Side-chain changes in a minibinder against a Clostridioides difficile 3'-5' exonuclease

This site on the Clostridioides difficile 3'-5' exonuclease posed a mixed chemical problem. Acidic side chains, which are costly to bury without polar partners, lay beside aromatic and aliphatic surfaces. The starting design, an 84-residue minibinder, met them with an arginine-rich loop and its first, third and fourth helices.

Target sequence: MDNIISVLNDVVFLDIEVSGLDCLNSEILEVGAVKVKDWKIYTYESLIKNKFEVPVEVFSVCKNLDKNDLEIANEIELVEDRLVNFVEDSFIICHDLSLKKKFLEYHMPKLKNKFIDLIELAVILEPYYQDYSSEYLKITLTICNSKVENRAL

Starting binder: MRRRRRRRSRRKAERYLFWFLKAIAELEEFGPAFEKIMEKYGGDPGAEPFEEVLRAFMRNPRGREIFDRVFERLILRVLRREER

Modelled complex:
């Protein structure tokens, strides 16, 4: 309340990959997060073992997702516990929050943090956009990232 | 060389942080410093360059003021939306 600086210095950017569009009939297959705390960066990621057959087209779209890796991945209950410990009380920033929040609330109910939609941040930071639709904003984010293409490690 | 790639979800979360820092840097003319730091790492180095970016912001009193002002505005707007 009196320490807004500490809130900015304690935030998590998070994304998930899912097996479909309906959280009741689809699963979270992986989670990834980047935490900013005390001006340091921490990261977390995990595959999540599927309980039901994953549609074939999911593997076609997500080339780094291997059916064999999913079979030996951690159960969602363990990943939920580890994620809760990782995020602590931080605000969570997520793009396209309406879909992803439904998945997280349904499949990871222990995760009680407050969420901020990256689209809302974009509206505040870039008030001159003529279009704030998910599609336009995704293009903007993608273009910014693509300027760092052709990397080798 | 075979290196285990970061998960797609983690790469996307890192890109959200990248966008956030870049947007703030451009608002307050930190853009050249941000780009110079990012040039050192090339490619897709994960989150490692972001600690250097954060330190650069924190060494500059204006950078700290920018973070405070931006986050106050963002947090207040989100909290108002949640109080329906």
């Amino acid at each position: 309340m009196d320490n807004i600086i500490s809130v900015l210095n304690d935030v998590v950017f998070l994304d998930i990959e899912v097996s479909g569009l309906d959280c009741l009939n689809s699963e979270i297959l992986e989670v990834g997060a980047v935490k900013v705390k005390d001006w340091k960066i921490y990261t977390y990621e995990s595959l999540i073992k599927n309980k039901f057959e994953v549609p074939v087209e999911v593997f076609s779209v997500c080339k780094n997702l291997d059916k064999n890796d999913l079979e030996i991945a951690n159960e969602i209950e363990l990943v939920e516990d580890r994620l809760v410990n990782f995020v602590e009380d931080s605000f969570i920033i997520c793009h396209d929050l309406s879909l992803k929040k439904k998945f997280l609330e349904y499949h990871m109910p222990k995760l009680k943090n407050k969420f901020i939609d990256l689209i809302e941040l974009a509206v505040i930071l870039e008030p001159y956009y003529q279009d704030y639709s998910s599609e336009y904003l995704k293009i903007t984010l993608t273009i910014c990232n693509s300027k760092v293409e052709n990397r080798a490690l | 060389m075979r290196r285990r790639r970061r998960r797609r979800s983690r790469r996307k979360a890192e890109r959200y942080l990248f966008w956030f820092l870049k947007a703030i840097a451009e608002l307050e003319e930190f853009g050249p410093a941000f780009e110079k730091i990012m040039e050192k790492y090339g490619g897709d180095p994960g989150a490692e360059p972001f600690e250097e970016v954060l330190r650069a912001f924190m060494r500059n009193p204006r950078g700290r003021e920018i973070f405070d002002r931006v986050f106050e505005r963002l947090i207040l707007r989100v909290l108002r939306r949640e109080e329906r």

All structures and outcomes here were computed, and none was confirmed by experiment. Each round made substitutions in the reference, meaning the best binder up to that point.

Round 1 tried S9Y/L74W. S9, in the first helix, had hydrogen-bonded to target E30 and the backbone of V31 and G32, while L74, in the fourth, lay against target L121 and I124. The variant was predicted to bind less tightly than the reference and was dropped. It could not be placed reliably, and either larger side chain might have been responsible.

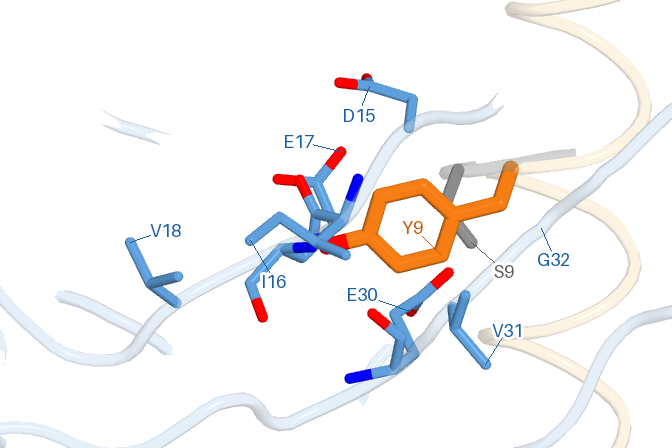
S9Y overlaid on the earlier pose, with the old side chain gray, the new one orange and target residues, including E30, V31 and G32, blue. In every panel, a dashed line is a polar contact in that particular model; the description keeps to bonds found in a majority of the models.

Round 2 made R6Y in the loop, where the arginine had grazed target E45 and N64. All told, the variant was modelled to bind about as well, and the reference stayed. The tyrosine reached target E30, L47, C62, N64 and L65, but binder R7 lost its salt bridge to target E30, perhaps cancelling the benefit.

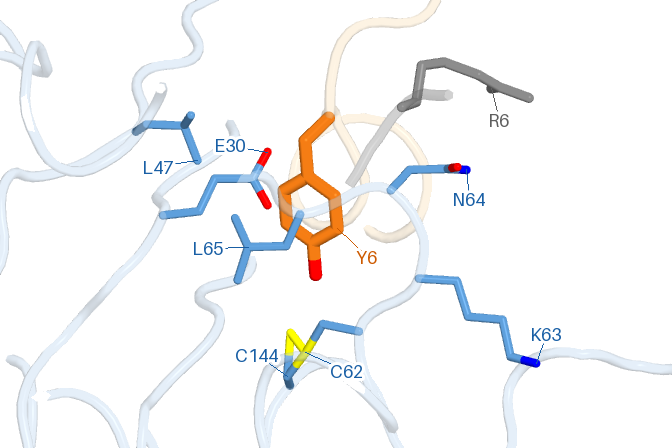
R6Y near target E30, L47, C62 and N64, with the old binder overlaid on the new pose.

Round 3 introduced Y16S in the first helix. The tyrosine had touched target F13, H95 and L118 and hydrogen-bonded to D15 and K100. The substitution was expected to raise affinity and was kept. Serine only brushed that surface, while binder R73 gained a hydrogen bond to target Y128. Removing the ring may have let the helices settle more comfortably.

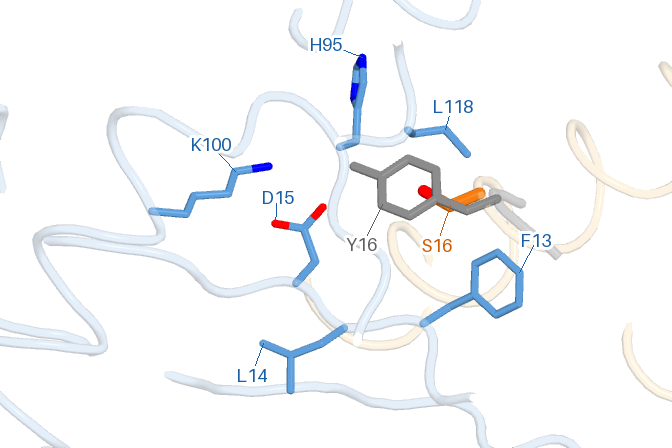
Y16S among target F13, D15, H95, K100 and L118.

Round 4 tested S9Y alone, replacing the serine bonded to target E30, V31 and G32. Predicted affinity went down, and the variant was discarded. Again no dependable pose emerged, suggesting that tyrosine could not fit where a small hydroxyl had approached the target backbone.

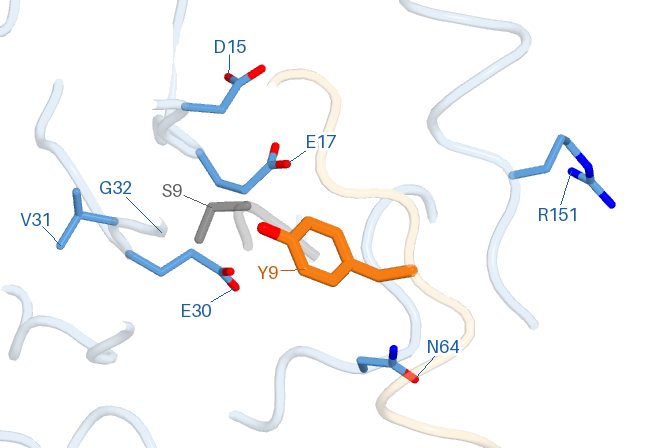
S9Y overlaid on the earlier pose beside target E17, E30, V31 and G32.

Round 5 made R5K at a loop position that had only skimmed target L153. Compared with the reference, the variant showed essentially no change in computed affinity and was not adopted. Lysine made similarly faint contact with target E45, as suited a peripheral position.

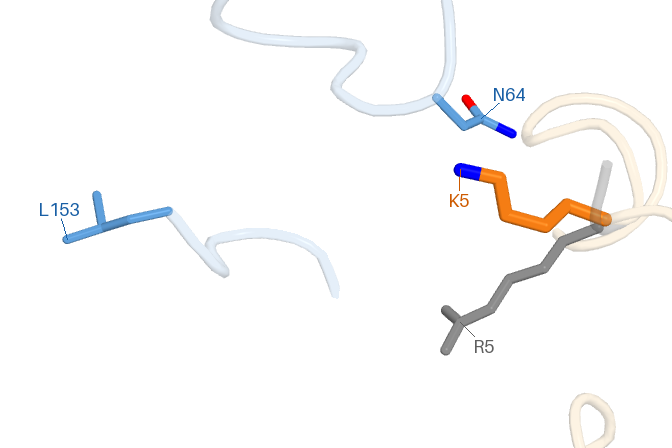
R5K with target N64 and L153.

Round 6 combined R55M/R73F. R55, in the third helix, had no consistent partner, and R73, in the fourth, touched target I124 and hydrogen-bonded to Y128. The variant was predicted to bind about as tightly as the reference, which stayed. M55 remained unengaged, and F73 kept the contact with target I124 without the hydrogen bond, suggesting that bond was dispensable.

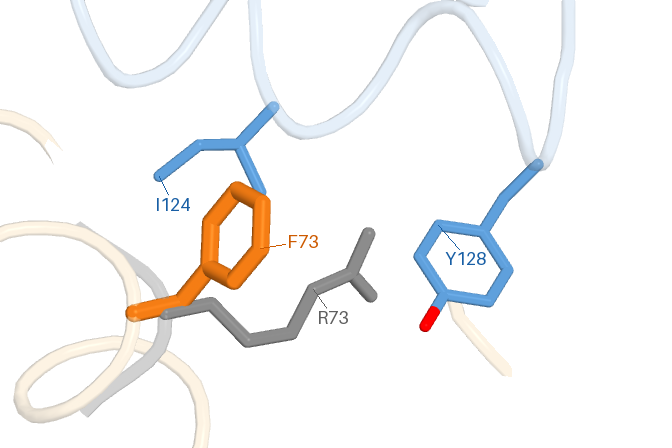
R73F beside target I124 and Y128.

Round 7 tried I75A in the fourth helix, where isoleucine had rested on target L8 and F91. Overall, the variant was modelled to bind more strongly and became the reference. Alanine retained only target F91. No added contact explained the gain, though the branched side chain may have been crowded.

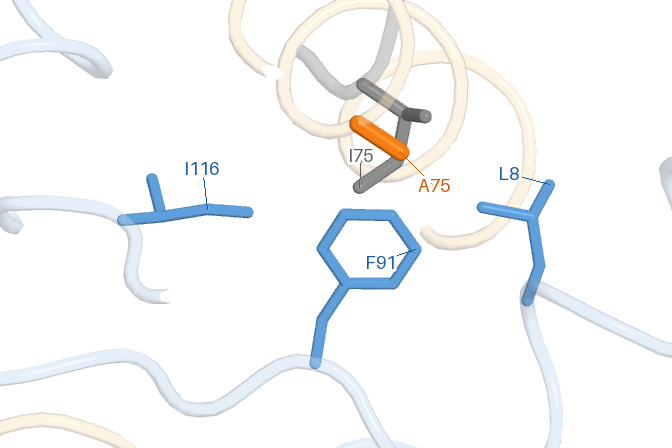
I75A with target L8, F91 and I116.

Round 8 paired R6V/E14I. R6 had lightly touched target E45, and E14, in the first helix, lay on target V34. The pair was expected to lower affinity and was dropped. Both new residues kept the same partners, so the contacts did not explain the loss.

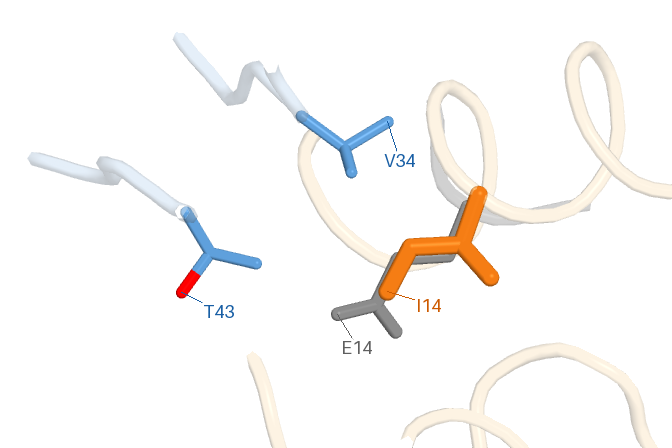
E14I beside target V34 and T43.

Round 9 made R7Q/A13G. R7, in the loop, had lain along target E30, E45 and L47, with hydrogen bonds to E45 and N64. A13, in the first helix, sat against target F13, L14 and A33. Predicted affinity fell sharply, and the reference stayed. The variant had no trustworthy pose, and this round alone could not separate the substitutions.

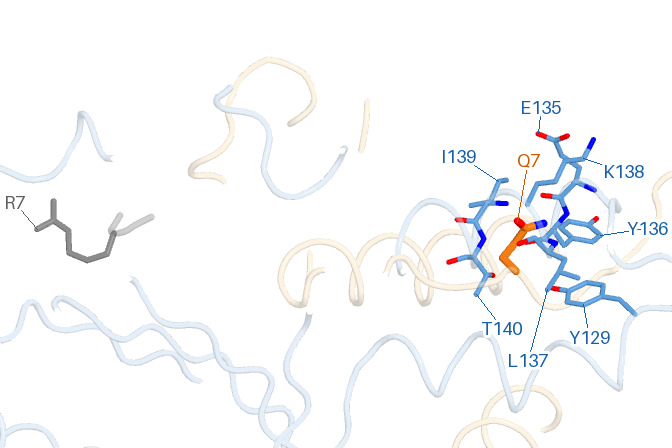
R7Q overlaid on the earlier pose, with target Y129 and E135 through T140 drawn.

Round 10 isolated A13G, removing the methyl group that met target F13, L14 and A33. Against the reference, the variant showed a large loss of computed affinity and was rejected. Its placement was again uncertain. Glycine probably left a gap in close packing and may also have loosened the helix.

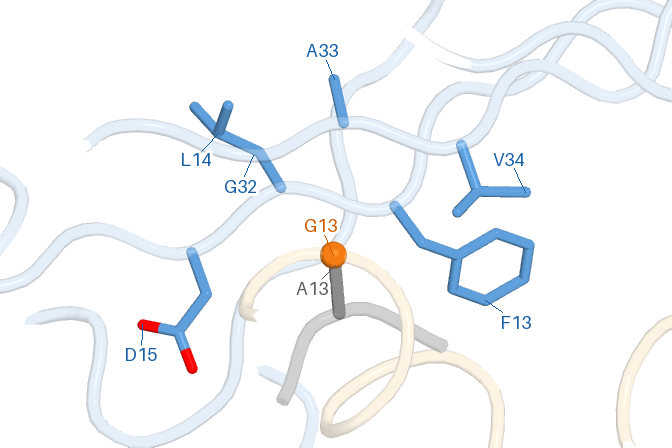
A13G among target F13, L14 and A33.

Round 11 isolated R7Q, replacing the arginine alongside target E30, E45 and L47. The variant was predicted to bind about as tightly as the reference and was not kept. Glutamine preserved those contacts and the backbone hydrogen bond to target E45, and bonded to the backbone of S46. A positive charge here appeared unnecessary, which pointed to A13G as the cause in round 9.

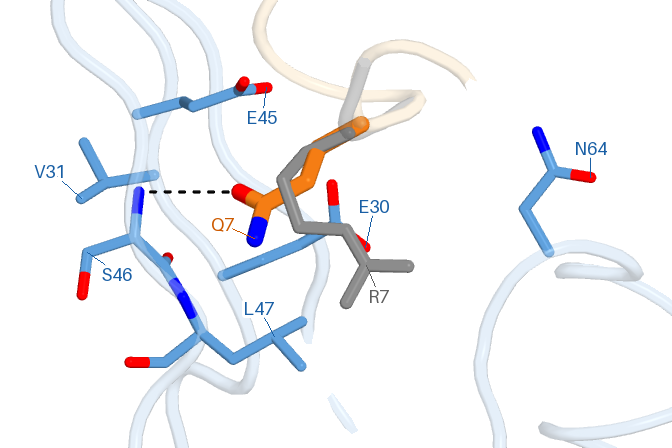
R7Q beside target E30, E45, S46 and L47.

Round 12 introduced R77Y in the fourth helix, where arginine had formed a salt bridge with target E120 and touched I124. All told, the variant was modelled to bind more strongly and was carried forward. Tyrosine lay against both residues and hydrogen-bonded to target E120. Its ring likely covered the nonpolar surface better while its hydroxyl still gave the carboxylate a partner.

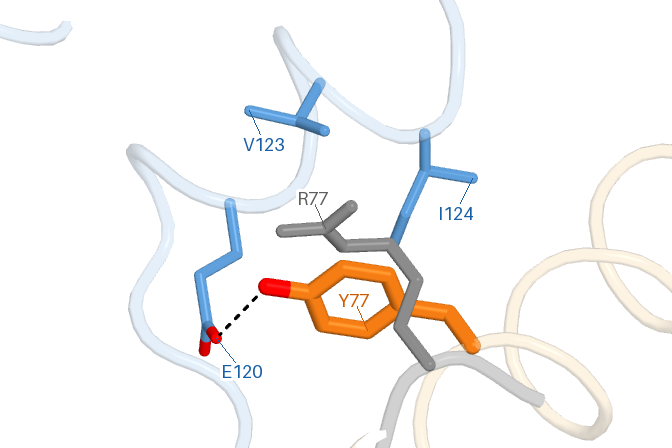
R77Y with target E120, V123 and I124.

Round 13 combined R7Y/F71Q. R7 had a salt bridge to target E30 among its contacts, and F71, in the fourth helix, rested on target L8, D10 and V11. The pair was expected to lower affinity greatly and was discarded. The binder shifted, with Y7 keeping much of the arginine's footprint and Q71 moving to target N3, S6 and V7. Losing the ring at position 71 was a plausible cause, but neither substitution was tested alone.

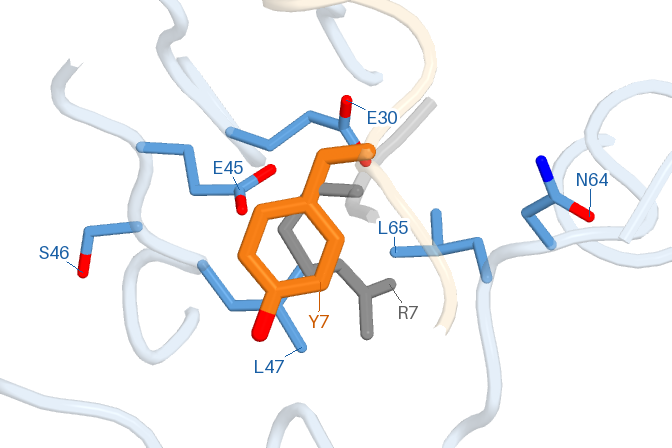
R7Y near target E30, E45, S46 and L47.

Round 14 tried F50L/F71Y. F50, in the third helix, had leaned on target I41, and F71 on target L8, D10 and V11. Predicted affinity went up, and both were kept. L50 scarcely reached target I41, which binder L17 now touched, while Y71 met target D10, V11 and F91. Either change could have improved the packing.

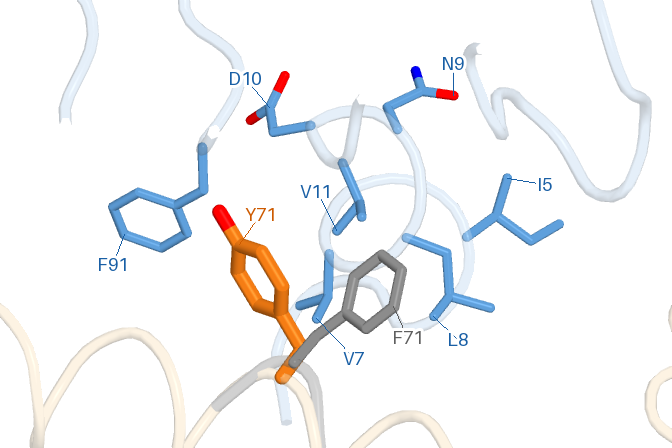
F71Y among target L8, D10, V11 and F91.

Round 15 made A13L at the alanine facing target F13, L14 and A33. Relative to the reference, the variant showed a large loss of modelled affinity and was dropped. Leucine additionally reached target D15, G32 and V34, but binder R7 lost its bonds to target E30 and E45. Taken with the glycine result, this suggested a space sized for a methyl group.

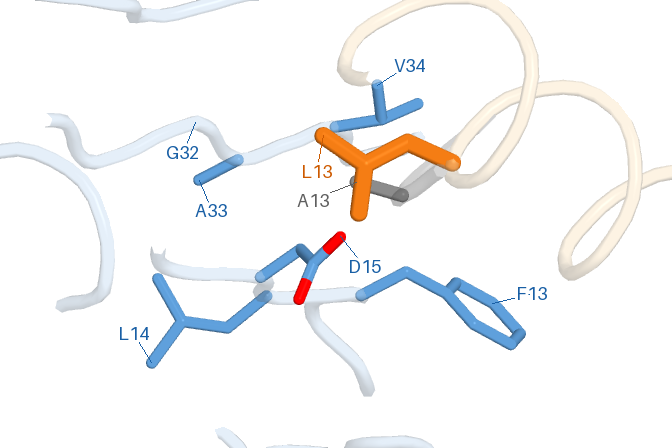
A13L with target F13, L14, D15, G32, A33 and V34.

Round 16 paired R7S/M58E. R7 had bonded to target E30, E45 and N64, and M58, in the third helix, lay on target W39. The variant was predicted to bind more tightly than the reference and replaced it. S7 kept the backbone hydrogen bond to target E45 and added one from its side chain, while E58 stayed on target W39. The new bond may have helped, although neither substitution could be credited separately.

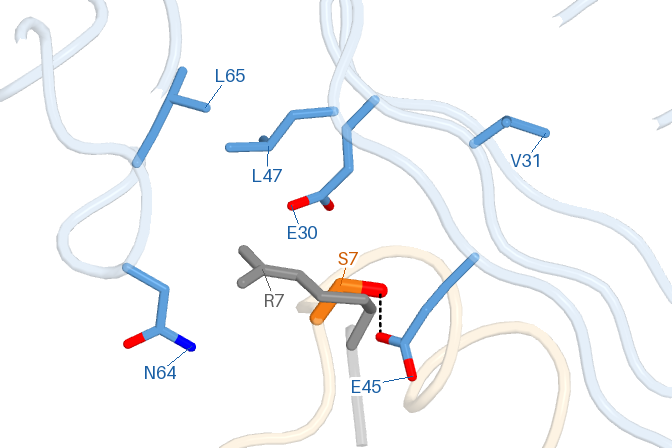
R7S beside target E30, E45, L47 and N64.

Round 17 tested V78A in the fourth helix, where valine had touched target F91, K114 and I116. On balance, the variant was computed to bind more weakly, so valine stayed. Alanine no longer reached target K114 and probably filled the space by F91 and I116 less completely.

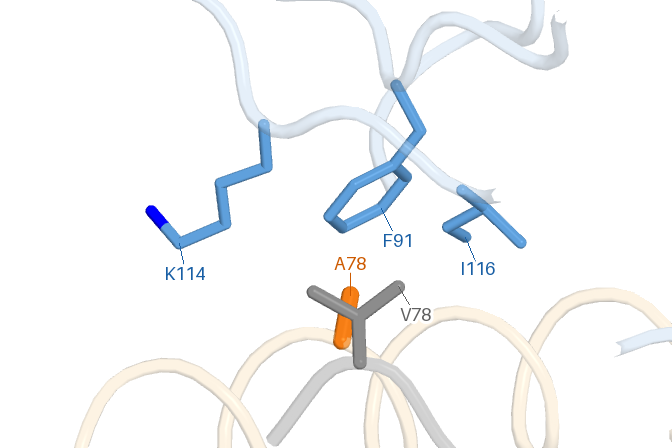
V78A with target F91, K114 and I116.

The best design was the one from round 16, carrying R7S/Y16S/F50L/M58E/F71Y/I75A/R77Y. It was predicted to bind far better than the starting binder, with a confidently modelled interface.

Final binder: MRRRRRSRSRRKAERSLFWFLKAIAELEEFGPAFEKIMEKYGGDPGAEPLEEVLRAFERNPRGREIFDRVYERLALYVLRREER

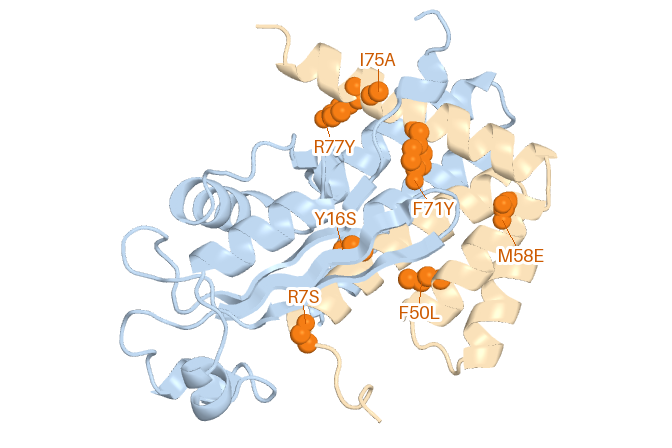
The final complex, with the target pale blue, the binder pale orange and side chains that differ from the start as orange spheres.

The predictions favored small side chains where the binder's first helix met the target's strands: alanine at 13 above all, serine at 9, and serine over tyrosine at 16. Nearby, binder R8 and K12 paired with target E17, and binder R10 with target E45. Binder L17 and F20 covered target F13, and binder L54 and F67 met target W39, although none of these supporting positions was varied. Position 7 accepted neutral polar residues that kept the backbone bond to target E45.

Along the fourth helix, the predictions favored alanine at 75 and valine at 78 against target F91, tyrosine at 77 by target E120 and I124, and, less certainly, an aromatic ring at 71 against target V11. They argued against tyrosine at 9, glycine or leucine at 13, alanine at 78, and the pairs R6V/E14I and R7Y/F71Q. Matching each side chain to the available space appeared to matter more than adding contacts.